The binder covers a patch of strands and neighbouring loops on an inhibitor I9 domain-containing protein from Rhizoctonia solani. The strands offer hydrophobic side chains beside an arginine, and the loops add charged, polar and aromatic groups.

Target sequence: MSNTSSAPIFLASHNAIPNKYLVRLNDDADVSSHLNWLQQRPNDGLSKVEVTNKFKSINGYGAELGGPVLNELANRPEVKTIAQDRQADW

Starting binder, a nanobody: DVQLVESGGGLVQPGGSLRLSCAASESILEFYDVAWYRQGPGEQRELVAVITKFDSIKYADSVKGRFTISRDNAKNMVYLLMSNLRPEDTAVYYCNRDRNDPWGQGTQVTVSS

This is the structural model for those sequences.
Amino acid sequence: MSNTSSAPIFLASHNAIPNKYLVRLNDDADVSSHLNWLQQRPNDGLSKVEVTNKFKSINGYGAELGGPVLNELANRPEVKTIAQDRQADW
Amino acid sequence: DVQLVESGGGLVQPGGSLRLSCAASESILEFYDVAWYRQGPGEQRELVAVITKFDSIKYADSVKGRFTISRDNAKNMVYLLMSNLRPEDTAVYYCNRDRNDPWGQGTQVTVSS
Repeated sequence: MSNTSSAPIFLASHNAIPNKYLVRLNDDADVSSHLNWLQQRPNDGLSKVEVTNKFKSINGYGAELGGPVLNELANRPEVKTIAQDRQADW
Repeated sequence: DVQLVESGGGLVQPGGSLRLSCAASESILEFYDVAWYRQGPGEQRELVAVITKFDSIKYADSVKGRFTISRDNAKNMVYLLMSNLRPEDTAVYYCNRDRNDPWGQGTQVTVSS
């Protein structure tokens, strides 16, 4: 049984960008260790992972994430928040 | 869902300054574009300024050079610094991530004249 709650995943209510997510880690998390874990996952051709953006002002990144990877990320203790990327309509 | 709360409005003289604040109920505001809007008496709500999630900034022509939008991700806040205020800036000011999201109550700015 996991002793941690899953990080919240905020889905886009509209204009979602398919398979694109924004991930924030805890401020004290080691990004290099986290990204090493992410890159070491088995590549089965269905679990695509591609880091596309790194934020300058938060400990986080944007990535294309296939199916099962999203749930694995949410269960990582160093992951604070996940949001589905979207095209805002302002 | 994320709720945004506006504050910092008040009564100010023409030429004065105010700083409005936009606080989120959850610590994810940095993942979103945030825009300030305003609605004057008898007018439609209009876009004033935008800061994108990648920190690009846009302003309505009517406020360019007088208003400054900024983001403080450590505090989960977005600000609108309003300088050289004019009576036509009198309005209820709103922040929102997306005009299709629910609107807050806003914060009243009144420039006396």

None of these nanobodies has been made or assayed, so all structures and outcomes are computed. Numbering is sequential along each chain and follows no antibody scheme.

At the start, the binder's CDR1 lies over target L22, R24 and I58, CDR2 reaches F55 and D85, and CDR3 meets H14, R86 and D89. Each variant makes replacements in the running best, initially the starting binder, and is compared with it.

## Variant 1: D33W/K53Y

Binder D33 touches target A88 and hydrogen-bonds to W90, while K53 lies against L22 and forms a salt bridge with D85. What happens when both become aromatic?

Prediction: The variant is predicted to bind worse, with no reliable placement on the target. Added bulk or the loss of the lysine's charge could be responsible.

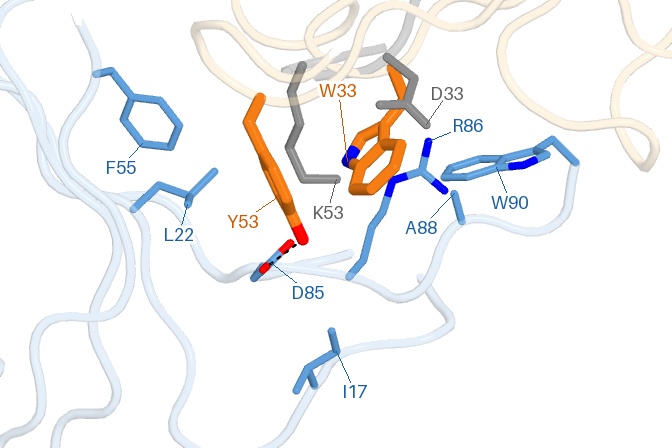
K53Y and D33W near target L22, D85 and W90, with old side chains gray, new ones orange and target residues blue. Throughout, dashed lines are the polar contacts of just the one model drawn; only those that persist from model to model count as bonds in the text.

## Variant 2: F31V/D98K

Binder F31 nestles among target L22, V23, R24, F55, I58, T81 and A83. D98 hydrogen-bonds to H14 and the D89 backbone, and touches R86. How do valine and lysine fare here?

Prediction: They are predicted to be severely damaging, and the binding mode becomes uncertain. Valine probably underfills the ring's space, and lysine may repel target R86.

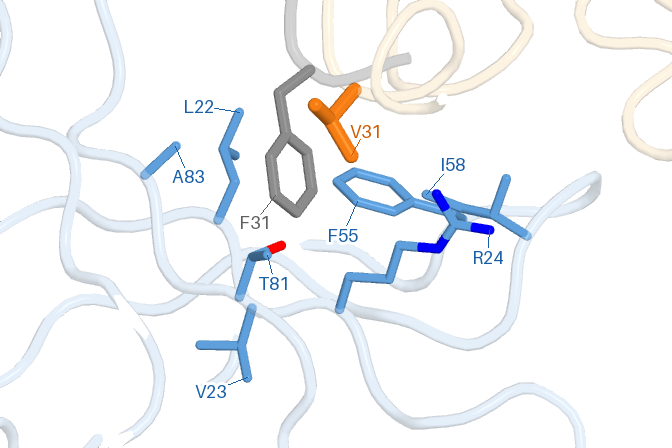
F31V among target L22, F55, I58 and A83.

## Variant 3: E30D/K53P

Binder E30 rests on target R24 and I58, forming a salt bridge with R24, and K53 pairs with target D85. What follows from a shorter acid and a proline?

Prediction: The pair comes out far behind in the prediction, without a dependable model of the complex. Aspartate may lack reach, while proline removes a charge and constrains CDR2.

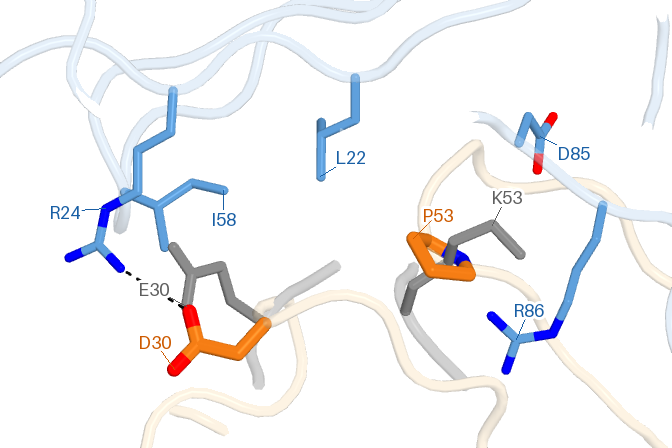
E30D and K53P near target R24, I58 and D85.

## Variant 4: F31W/N100V

Binder F31 occupies the pocket around target L22 and I58, and N100 touches target H14. What do a larger ring and a nonpolar branch do?

Prediction: They are predicted to diminish binding. No clear pose emerges to explain why, though tryptophan may crowd the pocket.

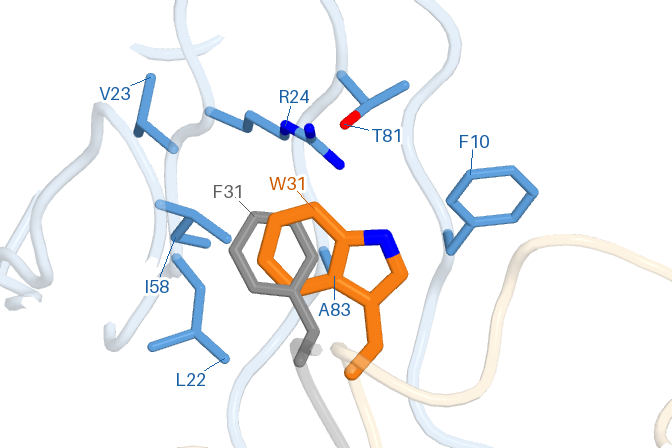
F31W beside target L22, R24 and I58.

## Variant 5: D33E/D98Q

Binder D33 hydrogen-bonds to target W90, and D98 to target H14 and the D89 backbone. How do longer polar side chains compare?

Prediction: The change is predicted to be deleterious. E33 still touches target A88 and W90, and Q98 bonds to N15, but the original hydrogen bonds disappear. The extra length may misplace the polar groups.

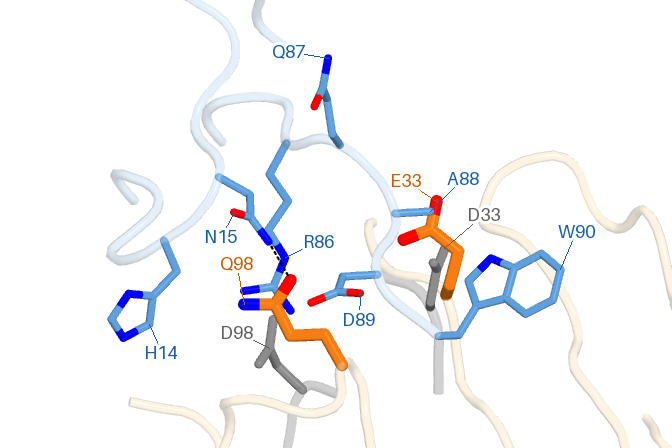
D98Q and D33E near target H14, N15, D89 and W90.

## Variant 6: E30R/R99F

Binder E30 has a salt bridge with target R24. R99 has one with target D89, plus a backbone-to-backbone hydrogen bond. What if one charge is reversed and the other removed?

Prediction: The variant is predicted to bind much worse, and its position on the target is unresolved. Neither salt bridge remains possible, and R30 would likely repel target R24.

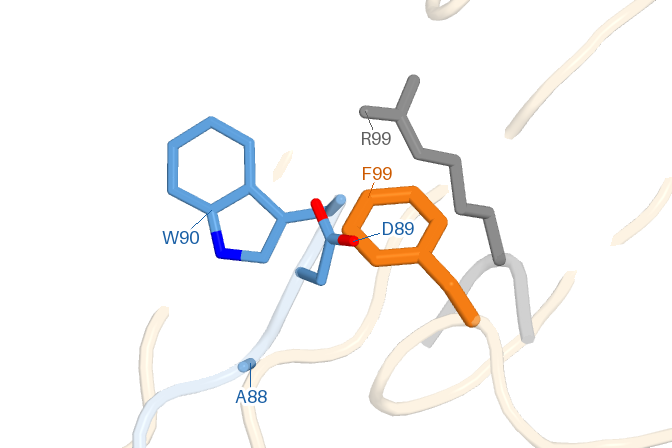
R99F near target A88, D89 and W90, with the variant laid onto the earlier design's pose.

## Variant 7: D33I/D101Y

Binder D33 contacts target A88 and W90, and D101 forms a salt bridge with target R86. What is the effect of exchanging both acids for uncharged residues?

Prediction: The exchange is predicted to be neutral, so the running best stays. I33 keeps the packing without the hydrogen bond, and Y101 bonds to target S13 while touching H14 and R86. Binder D98 takes over the salt bridge, which may compensate.

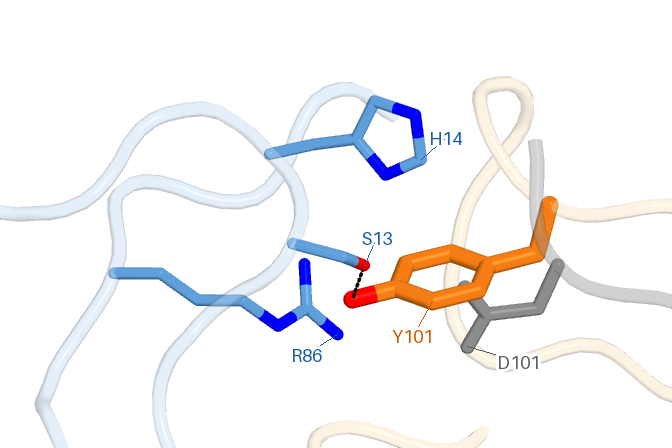
D101Y with target S13, H14 and R86.

## Variant 8: E30Y/D101L

Binder E30 lies on target R24 and I58, ion-paired with R24, while D101 pairs with target R86. How do tyrosine and leucine compare?

Prediction: They are predicted to boost binding greatly, and both enter the running best. Y30 covers target R24 and I58 and adds a hydrogen bond to T81. L101 makes no lasting contact, and binder D98 pairs with R86 instead. The tyrosine, offering both a broad ring and a hydroxyl, is the likelier contributor, although it is not tested alone.

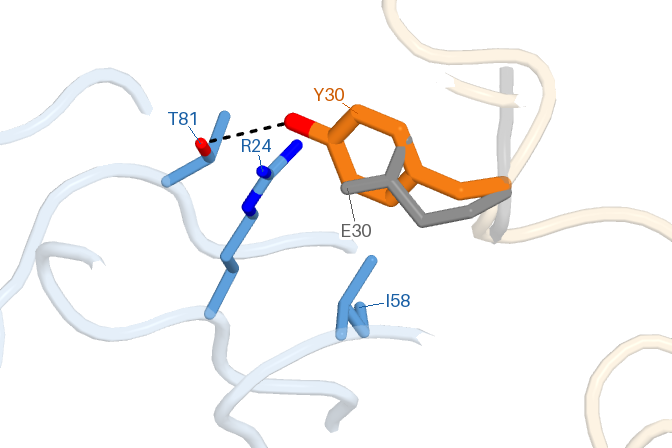
E30Y with target R24, I58 and T81.

## Variant 9: D98G/L101D

Binder D98 now pairs with target R86 and bonds to the D89 backbone, whereas L101 has no steady partner. What if the acid moves back to 101, leaving glycine at 98?

Prediction: This comes out ahead in the prediction, making the running best the starting binder with E30Y/D98G. G98 only grazes the target, but D101 regains R86 and bonds to H14. Binder R99 trades its salt bridge with target D89 for contact with W90. Glycine may let CDR3 settle differently while D101 supplies the charge.

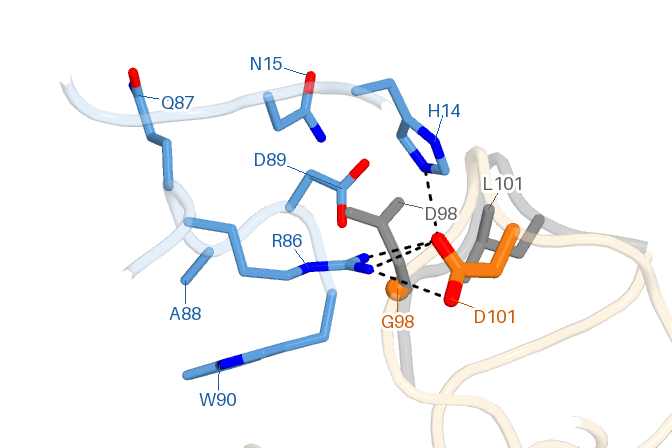
D98G and L101D near target H14, R86 and D89.

## Variant 10: Y30P/N100S

Binder Y30 covers target R24 and I58 and bonds to T81, and N100 now bonds to target D89. What do two smaller residues bring?

Prediction: Together they are predicted to be strongly deleterious. P30 retains only target I58, whereas S100 bonds to N15 and D89 and touches H14. Since the serine gains partners, the proline is the stronger suspect.

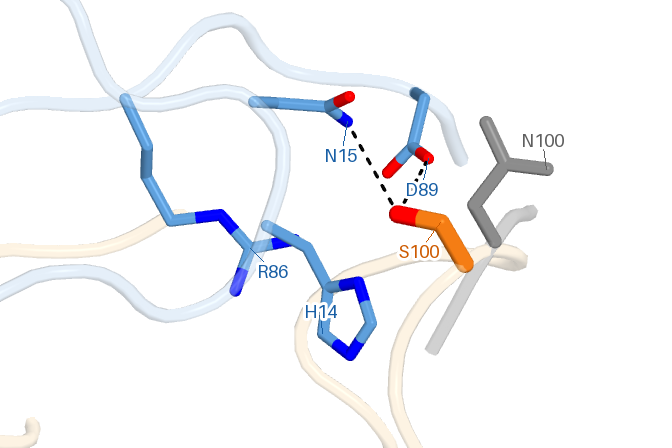
N100S near target H14, N15 and D89.

## Variant 11: F31E/F54Y

Binder F31 fills its pocket, now including target I82, and F54 leans on target N53 and F55. How does this surface receive more polar side chains?

Prediction: The variant falls far behind in the prediction. Y54 keeps the same neighbours, but E31 retains only target L22, A83 and T81, hydrogen-bonding to the last. A charge in place of a ring probably suits this largely hydrophobic pocket poorly.

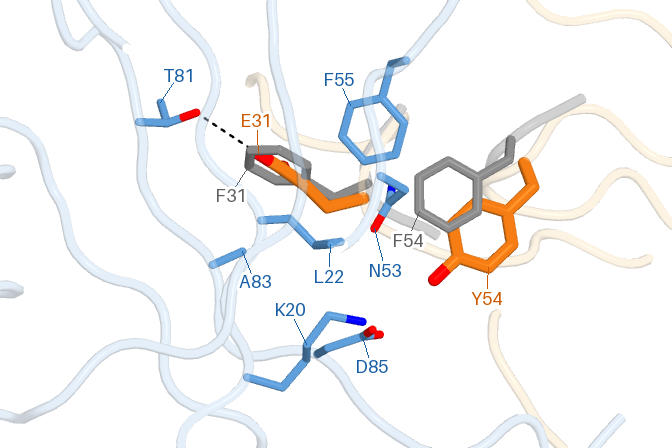
F31E and F54Y near target L22, N53, F55 and T81.

## Variant 12: R99F/N100F

Binder R99 bonds backbone to backbone with target D89 and rests on W90, while N100 also bonds to D89. What happens with phenylalanine at both?

Prediction: A large drop in binding is predicted. F99 keeps a backbone bond to target D89 but loses W90, and F100 merely brushes H14. The rings apparently find little packing to repay the lost contacts.

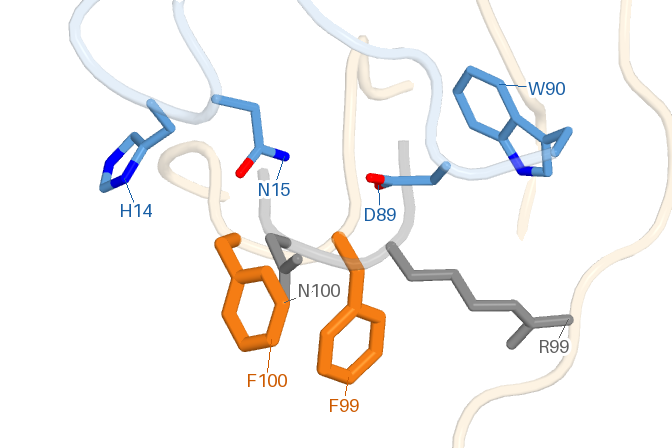
R99F and N100F near target H14, D89 and W90.

## Variant 13: E26D/Y30W

Binder E26 just skims target F10, and Y30 contacts target R24, I58 and T81. What comes of shortening one and enlarging the other?

Prediction: The result is predicted to bind worse. D26 has no stable contact, and W30 covers target R24 and I58 without bonding to T81. This suggests that the tyrosine hydroxyl matters, though binder R97 and R99 also lose packing.

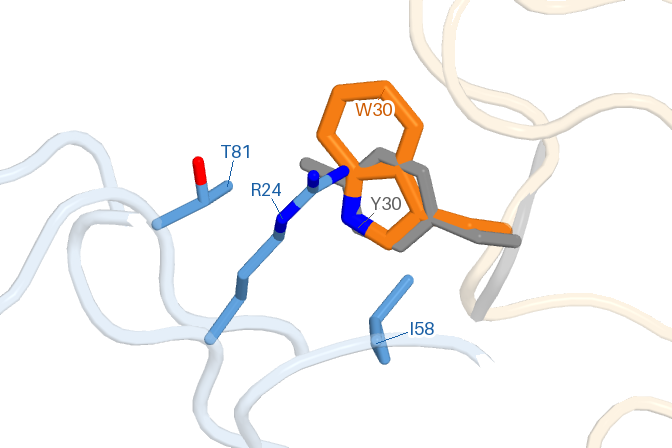
Y30W with target R24, I58 and T81.

## Variant 14: D55L/R99N

Binder D55 hydrogen-bonds to target S57, and R99 contacts target D89 and W90. How do leucine and asparagine fare?

Prediction: They are predicted to be damaging. N99 bonds to target H14, Q87 and D89, but L55 finds no partner. Target W90 loses its contacts with binder residues 99 and L47 and its bond to D33, which may outweigh the new hydrogen bonds.

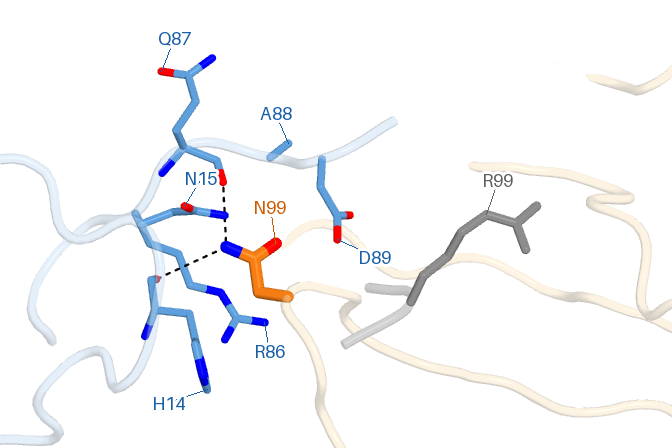
R99N near target H14, Q87 and D89, with the old binder laid onto the new pose.

## Variant 15: K53Y/R97Q

Binder K53 lies on target L22 and F55 and pairs with D85. R97 touches target R86 despite their like charges. What does removing both positive charges do?

Prediction: It is predicted to diminish binding sharply. Y53 keeps the packing and hydrogen-bonds to target D85, while the Q97 backbone bonds to R86. Losing the salt bridge is a plausible cost, but these contacts hardly explain so large a drop.

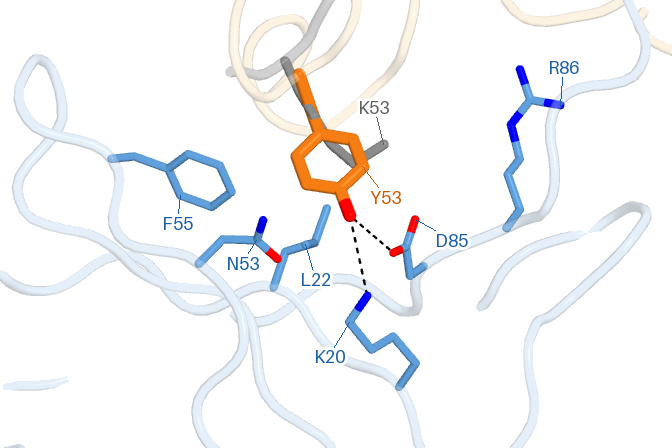
K53Y near target L22, F55 and D85.

## Variant 16: Y32M/N100S

Binder Y32 rests on target R86, and N100 bonds to target D89. What do methionine and serine offer?

Prediction: The pair is predicted to be beneficial, and both join the running best. M32 has no persistent target contact, while S100 hydrogen-bonds to H14, N15 and D89. A small hydroxyl seems to fit this polar niche, which would point to proline as the problem in Y30P/N100S. Methionine could still contribute indirectly.

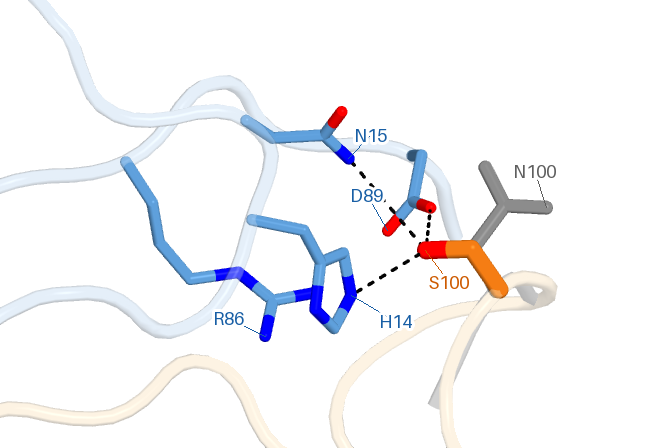
N100S with target H14, N15, R86 and D89.

## Variant 17: R97S/S100K

Binder R97 sits against target R86, and S100 bonds to target H14, N15 and D89. What if 97 becomes small and 100 long and positive?

Prediction: The variant comes out behind in the prediction. S97 hydrogen-bonds to target R86, but K100 only touches H14 and forms no salt bridge with D89. The lost serine bonds are a likely cause.

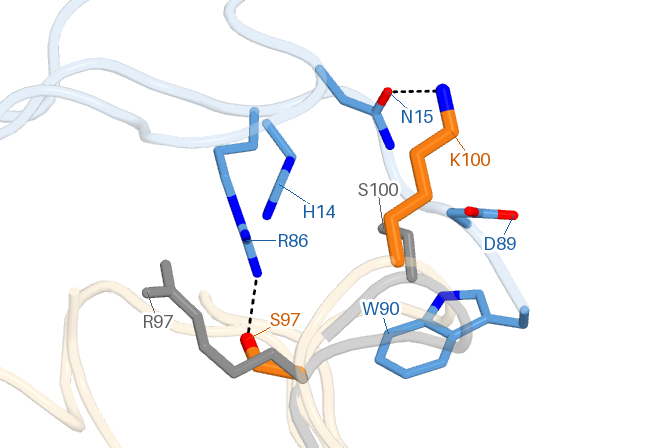
S100K and R97S near target H14, R86 and D89.

## What the predictions favor

The overall best carries E30Y/Y32M/D98G/N100S and is predicted to bind far better than the starting nanobody, with a confidently modelled interface.

Final binder: DVQLVESGGGLVQPGGSLRLSCAASESILYFMDVAWYRQGPGEQRELVAVITKFDSIKYADSVKGRFTISRDNAKNMVYLLMSNLRPEDTAVYYCNRGRSDPWGQGTQVTVSS

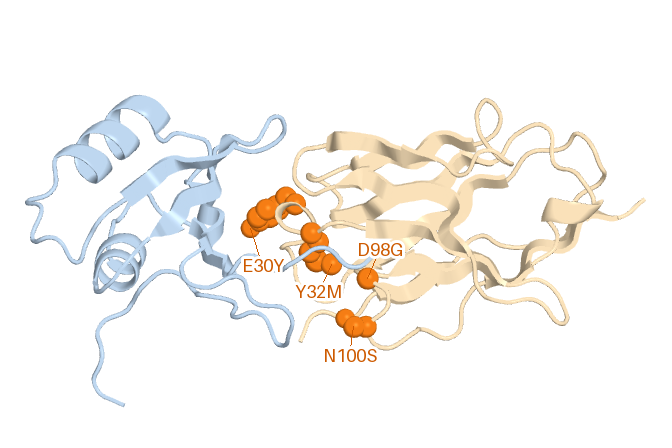
The final complex, with the target pale blue, the binder pale orange and side chains that differ from the start as orange spheres.

Because replacements come in pairs, preferences at single positions are inferences. On the strands, the predictions favor phenylalanine at binder 31, filling the pocket around target L22, F55 and I58, and tyrosine at 30, covering R24 while bonding to T81. They also favor keeping lysine at 53 opposite target D85.

On the loops, they favor a small hydroxyl at binder 100 for target H14, N15 and D89, and glycine at 98 combined with aspartate at 101 facing R86. Binder R99 holds target D89 through its backbone and joins D33, L47, V50 and K58 around W90. R97 is worth keeping despite its like-charged neighbour, as both variants replacing it fall behind.

The changes to avoid, by these predictions, are resizing or charging the ring at 31, proline at 30 or 53, loss of the positive charge at 53, and bulky side chains at 100. This target appears to want well-fitted aromatic rings on its strands and compact polar groups against its loops.